Q: The target is the MmcQ protein from Enterobacterales: MNRQQLFEHISQTYQIEPDYPWKKHSEYAVLRHPRHRKWFALVFPLESHKLGLDAGPVVQVMNIKTHPELTGSLRQQHGVYPAYHMNKEHWISLTLENGLPDSEIIALLDDSFSLTF

The starting design is an 85-residue minibinder: QFYKKKDQDEIYFELSLFIDELKKSKDEEDKKIAKVLKYALDGGPSSEAAFKNSSNYSSKLGELALKKLKKNGLEEDFKEFLKNQ

Here is the predicted structure of the unmutated complex.
Amino acid sequence: MNRQQLFEHISQTYQIEPDYPWKKHSEYAVLRHPRHRKWFALVFPLESHKLGLDAGPVVQVMNIKTHPELTGSLRQQHGVYPAYHMNKEHWISLTLENGLPDSEIIALLDDSFSLTF
Amino acid sequence: QFYKKKDQDEIYFELSLFIDELKKSKDEEDKKIAKVLKYALDGGPSSEAAFKNSSNYSSKLGELALKKLKKNGLEEDFKEFLKNQ
């Protein structure tokens, strides 16, 4: 699943469009609840080494919120990492286009939406 | 009247971006400030103590960190972050 497909899913399912609050970082997208404005996902480019990987390309990352008791087990999957730019107890980073099934990416996103509702 | 309280996740993100900018600076003082701020950000319930302890290695470094944050409009957010850990 790429960034465009992800945003199309969010638009169709939740009627939410991405927000771009930082002009210096024009590709940094925030997905927030329309009423209380809390973030439930972020999507941004990130250098692979910042996720703890060896040298590699810039990748698209989605940060989502999860239950703190689940972060450790979730991060054992390929493509799931300790959150970058977020509290690692409550958030995880997913690399997009990395072999995680689309259904799993969507399930984690939907869990974050529900958890922040 | 009411004031909108900034989300701790939003504050964390913006401070983390700022720290990354400081790490890229050619100024060695900025890199030291980045390290102090990173220790504070990663301290969890101990974030205030982590900031005070790391800045006490140089009494000047804590003041410089707060001054750099103030210049970039982040000082009050940083103080709010520390209080709510």

How does it sit?

A: Its first helix lies against the target, with binder F13 among target W22, Y28, W39, L42, H85 and M86. This structure, like every structure, gain, loss and tie that follows, is computed rather than measured.

Q: Binder Y12 touches target H85, M86 and N87, and binder S16 hydrogen-bonds to H85. How would you describe the impact of Y12H with S16G on binding?

A: Positive, the model predicts, so both carry forward into the best design so far, against which each mutant is judged. H12 keeps H85 and M86, while binder G16, F13 and D20 all hydrogen-bond to target H85, the first two through their backbones. Glycine may let the helix settle closer, though neither change is tested alone.

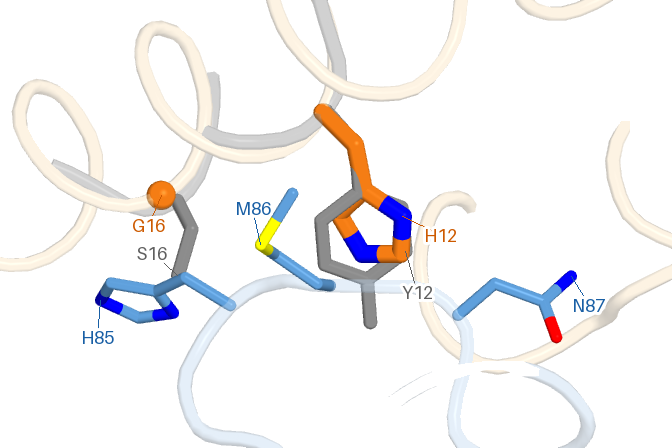
Y12H and S16G beside target H85, M86 and N87, with old side chains gray, new ones orange and target residues blue. Throughout, dashed lines are the polar contacts of just the one model drawn; the description keeps to bonds found in a majority of the models.

Q: Binder E63 and K71, on the fourth helix, make no lasting target contact. What happens to binding with E63D and K71E?

A: It is predicted to stay put, probably because the replacements make none either. Neither is kept.

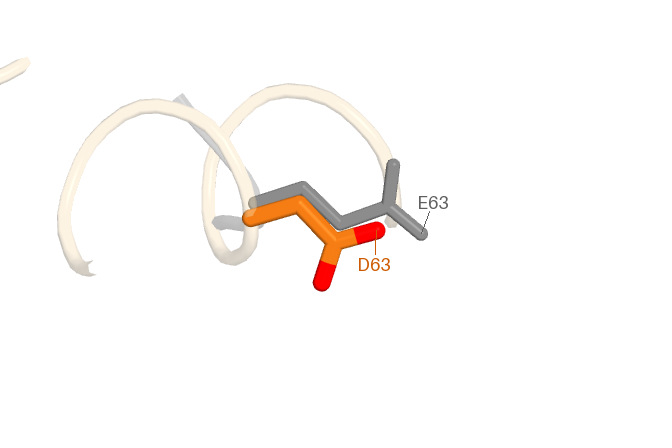
E63D, with no target residue near enough to draw.

Q: Binder E10 pairs with target R32 and touches W39; binder D20 hydrogen-bonds to target Y84 and H85. Do E10Y and D20E tighten or loosen the modelled complex?

A: They loosen it. Y10 touches target W22 and W39 but not R32, and E20 reaches target K50 but gives up Y84. The bulkier side chains may fit less well.

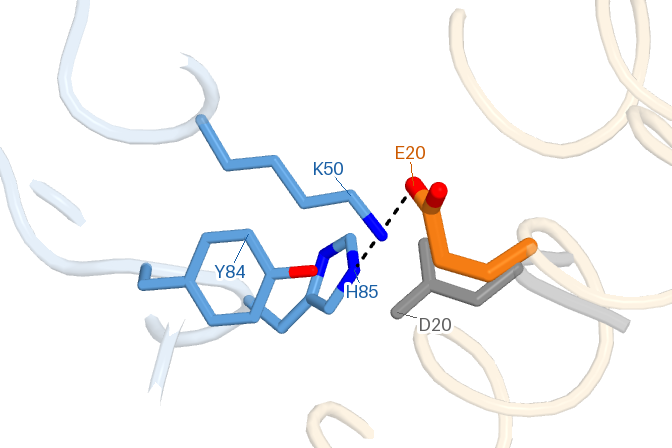
D20E beside target K50, Y84 and H85.

Q: Binder D9 hydrogen-bonds to target W91, E10 pairs with target R32, and L17 rests on target W22 and Y28. How does predicted affinity respond to D9M, E10F and L17M?

A: It falls sharply. All three replacements touch target aromatic rings, but greasy contact may not make up for losing polar bonds such as the one to W91.

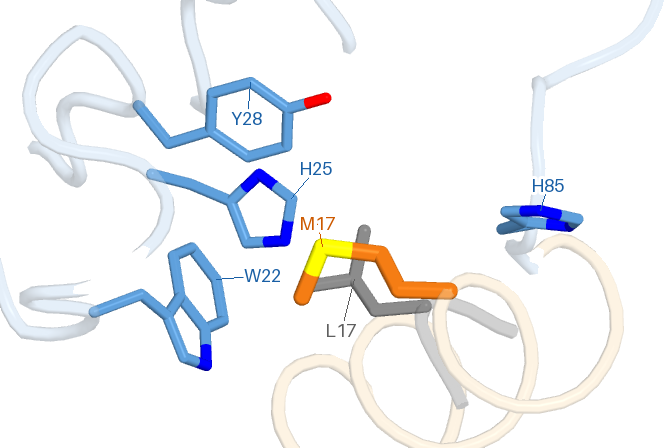
L17M beside target W22, H25, Y28 and H85.

Q: Binder D9 and E10 hold those same bonds, and H12 touches target H85 and M86. Do D9Y, E10L and H12F make the binder stickier?

A: No, far less sticky in the prediction. The mutant cannot be placed reliably, so there are no contacts to explain why.

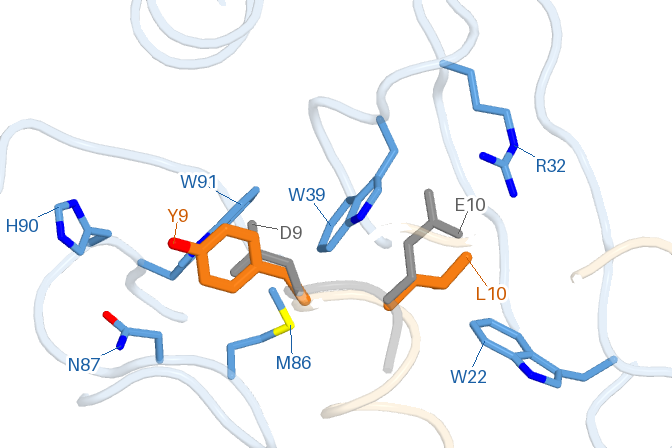
D9Y and E10L near target R32, W39, M86 and W91.

Q: Binder D7, in a loop, grazes target K38, D9 bonds to target W91, and G16 to target H85. Do D7W, D9V and G16L cost us anything?

A: Yes, much predicted binding is lost. W7 reaches target K38 and T116, but both hydrogen bonds go. L16 rests on H85 and may push the helix away, since binder H12 loses its contacts.

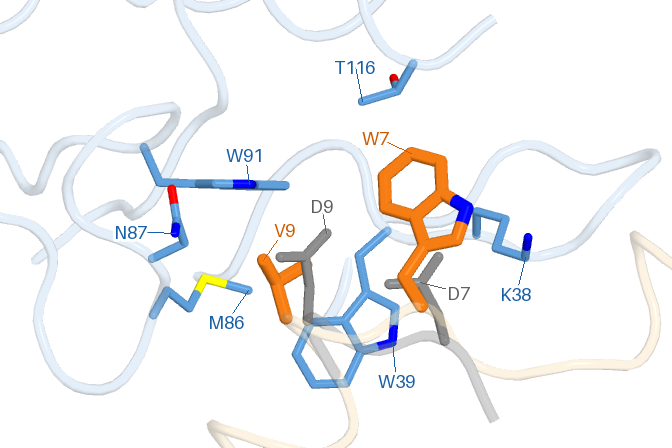
D9V and D7W near target K38, M86, W91 and T116.

Q: With binder D9 and G16 again bonded to target W91 and H85, what is the impact of D9E and G16Q?

A: Strongly negative, by the prediction. Both still touch their partners without hydrogen bonding, and binder F13 loses its backbone bond to H85. The longer side chains probably fit poorly.

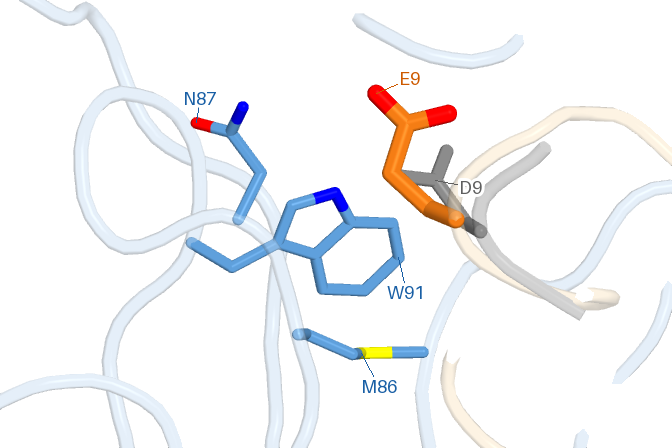
D9E beside target M86, N87 and W91.

Q: Binder F13 fills its pocket, which now includes target F44, and G16 lies against target H85. What happens with F13I and G16H?

A: Predicted binding goes far down. H16 hydrogen-bonds to H85, but binder D20 lets go of it, and I13 loses target F44, M86 and the backbone bond. Poor filling and crowding may both contribute.

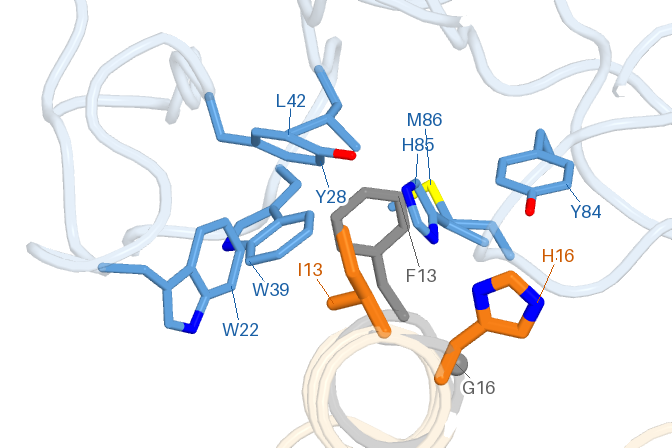
F13I and G16H near target W22, Y28, W39, Y84 and H85.

Q: Binder E10 pairs with target R32, near the pocket holding F13. Do E10Y and F13Q tighten or loosen the modelled complex?

A: They loosen it greatly. Y10 gives up the salt bridge, and Q13 keeps only target W22, W39 and L42. A polar amide probably suits this oily pocket badly.

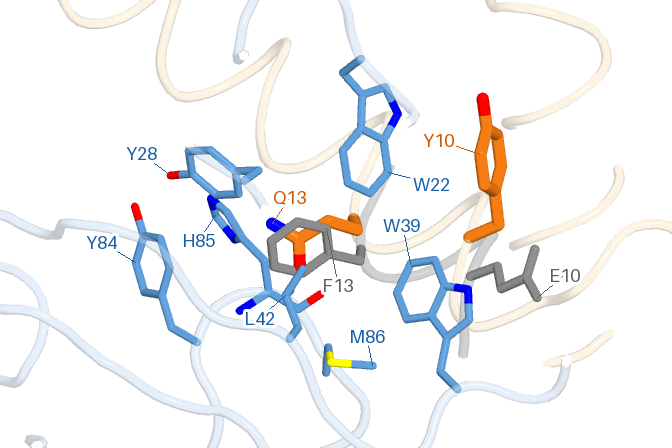
F13Q and E10Y near target W22, Y28, W39 and L42.

Q: Binder E10 touches target R32 and W39, H12 touches target H85 and M86, and E14 hydrogen-bonds to target W22. Describe predicted affinity after E10Y, H12A and E14M.

A: It falls steeply. Y10 and M14 stay on their tryptophans but lose the polar bonds, and A12 only brushes H85. These losses may add up.

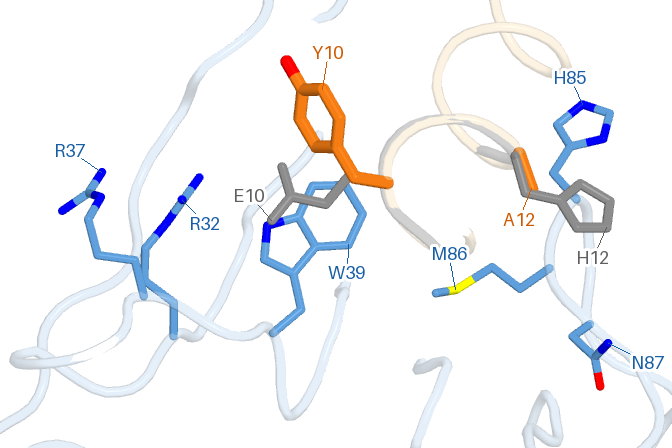
E10Y and H12A near target R32, W39, H85 and M86.

Q: Starting from those same H12 and E14 contacts, do H12Q and E14W make the binder stickier?

A: No, about equally sticky in the model. Q12 adds a bond to the backbone of target N87, and W14 spreads over target P21, W22 and W39, perhaps offsetting the lost W22 bond. Neither is kept.

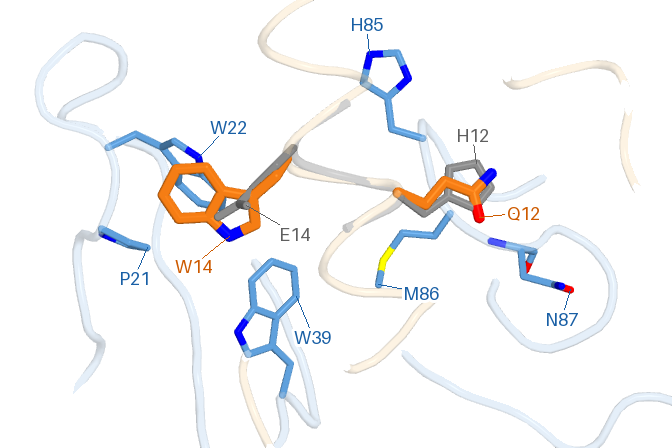
H12Q and E14W near target P21, W22, W39, H85 and N87.

Q: Binder I11 has no regular target partner, while F13 sits in its pocket, backbone-bonded to target H85. Do I11L and F13I cost us anything?

A: Yes, a great deal of predicted binding. L11 stays off the target, and I13 again loses target F44, M86 and the backbone bond. Binder G16 and D20 also release H85, though D20 gains target K50. Losing the aromatic ring is the likelier cause, but the two changes are not separated.

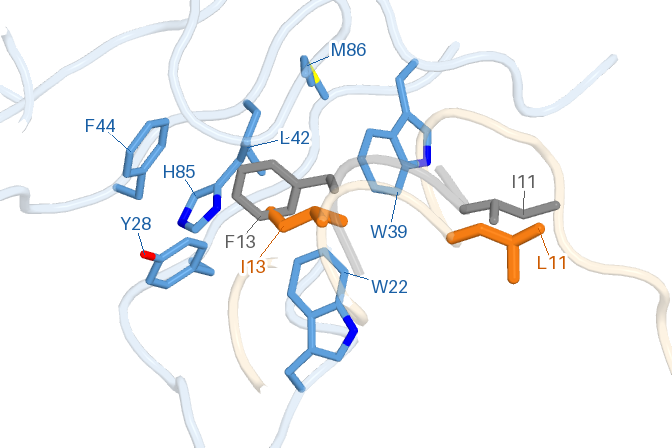
F13I and I11L, with target W22, Y28, W39, F44, H85 and M86.

Q: Binder F13 and L17 both touch target W22 and Y28. What is the impact of F13L and L17I?

A: Negative, the model predicts. L13 loses target F44, M86 and the backbone bond, I17 trades target W22 for H25, and binder G16 and D20 lose their bonds to target H85. Being oily may not be enough in this pocket without a ring to fill it.

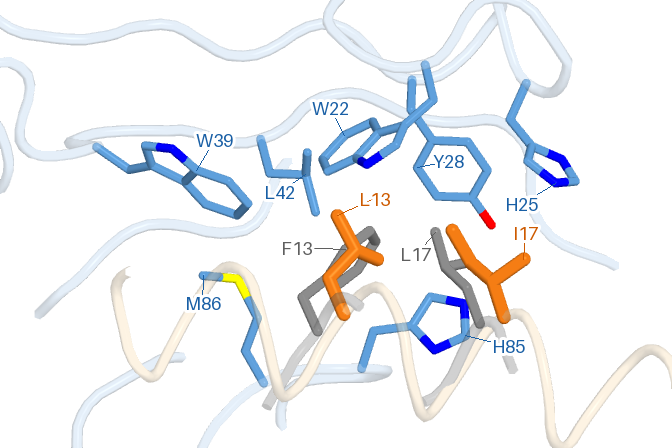
F13L and L17I near target W22, H25, Y28, W39 and H85.

Q: Binder E10 meets target R32 and W39, while binder F18 and L74, on the first and fifth helices, have no stable target contact. What happens to binding with E10Q, F18L and L74Q?

A: It is predicted to go up, and this mutant becomes the best design so far. Q10 keeps W39 without the salt bridge, so that bridge appears dispensable. L18 and Q74 stay off the target, and the contacts do not explain the gain.

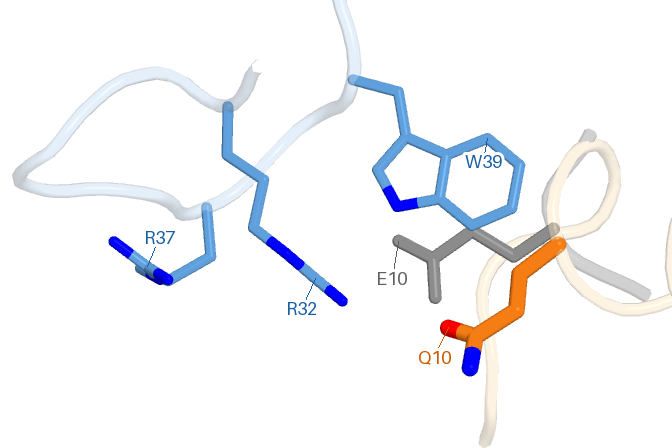
E10Q beside target R32, R37 and W39.

Q: Binder E14 hydrogen-bonds to target W22, and D20 to target Y84 and H85. Do E14W and D20H tighten or loosen the modelled complex?

A: They loosen it greatly, and the binder shifts position. W14 only skims target H85, H20 lands on target P21, and binder F13 loses target F44. Since an earlier mutant tolerates E14W, suspicion falls on D20H, though the accompanying changes differ.

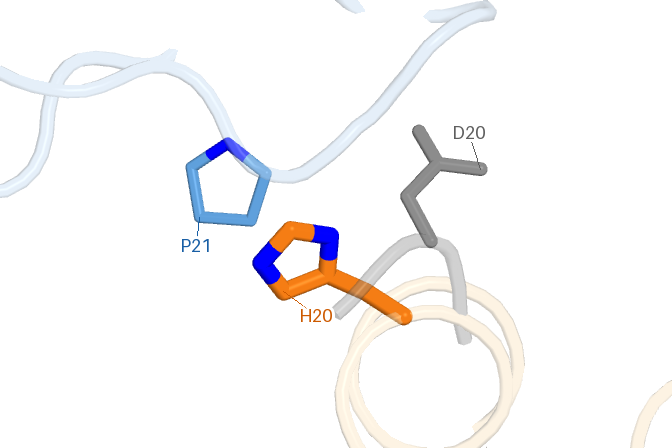
D20H beside target P21, with the old binder laid onto the new pose.

Q: Binder K23, on the first helix, and S46, in a loop, make no consistent target contact. How does predicted affinity respond to K23E and S46K?

A: It rises, and both changes carry forward. Binder E23 and D20 now form salt bridges with target K50, and binder K24 no longer sits near that like charge. K46 stays off the target, so better charge matching around K50 is the likely reason, though K23E is not tested alone.

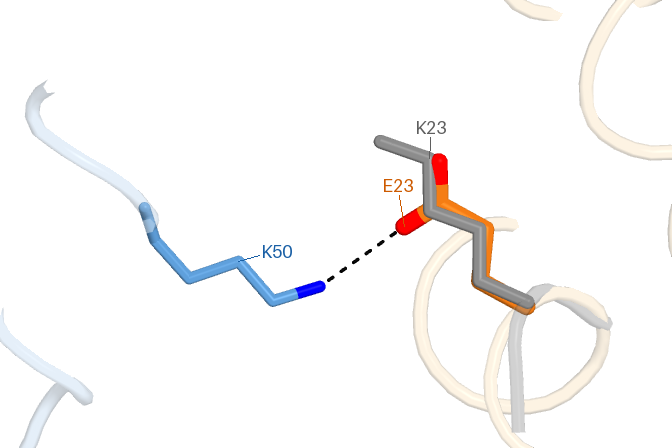
K23E beside target K50.

Q: Binder L17 touches target W22, H25 and Y28, and D20 bonds to target K50, Y84 and H85. Do L17Q and D20S make the binder stickier?

A: No, less sticky in the prediction. Q17 keeps only W22. S20 retains both hydrogen bonds, but neither it nor binder E23 pairs with K50. Lost oily contact and lost charge pairing may both matter.

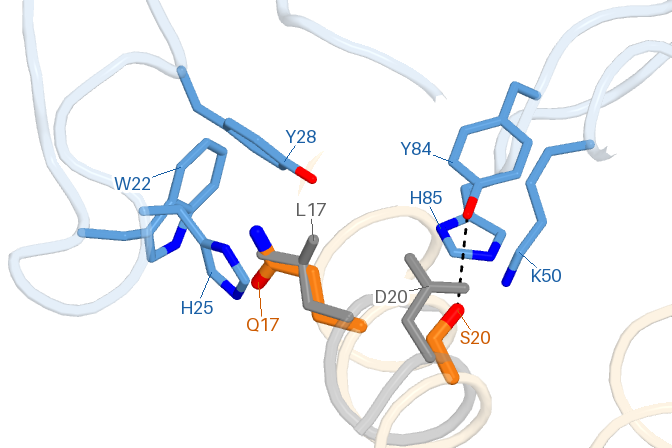
L17Q and D20S near target W22, H25, Y28, K50, Y84 and H85.

Q: Which design comes out best overall?

A: The one carrying E10Q, Y12H, S16G, F18L, K23E, S46K and L74Q. It is predicted to bind far better than the start, and its interface is modelled with confidence. Its sequence is: QFYKKKDQDQIHFELGLLIDELEKSKDEEDKKIAKVLKYALDGGPKSEAAFKNSSNYSSKLGELALKKLKKNGQEEDFKEFLKNQ

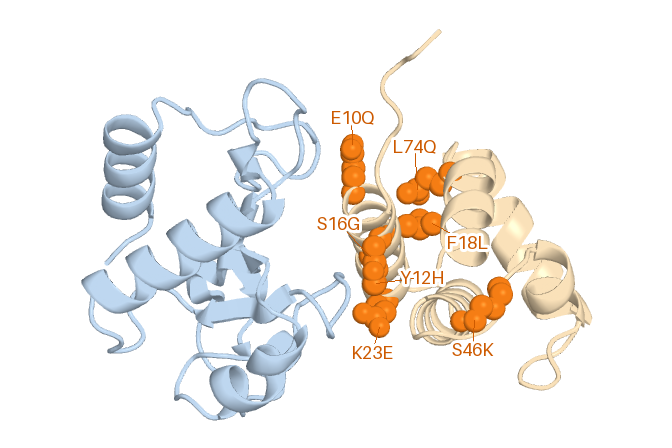
The whole final complex, with the target pale blue, the binder pale orange and the side chains that differ from the start as orange spheres.

Q: What does this target want from a binder?

A: The predictions favor an interface carried by the binder's first helix, though changes always come in groups, so each position's role is inferred. At its center are phenylalanine at 13, filling the pocket of target W22, Y28, W39, L42 and F44, and glycine at 16, leaving room for target H85. Leucine at 17 covers the neighboring target rings.

Around that core they favor aspartate at binder position 9 for target W91, aspartate at 20 for target K50, Y84 and H85, and glutamate at 23 for K50 again. Glutamine suits binder position 10 and histidine suits 12, while glutamine at 12 with tryptophan at 14 is tolerated.

They disfavor replacing binder D9, L17 or D20, removing the ring at 13, adding bulk at 16, and putting aromatic or greasy side chains at 10. Every mutant with one of those changes loses predicted binding.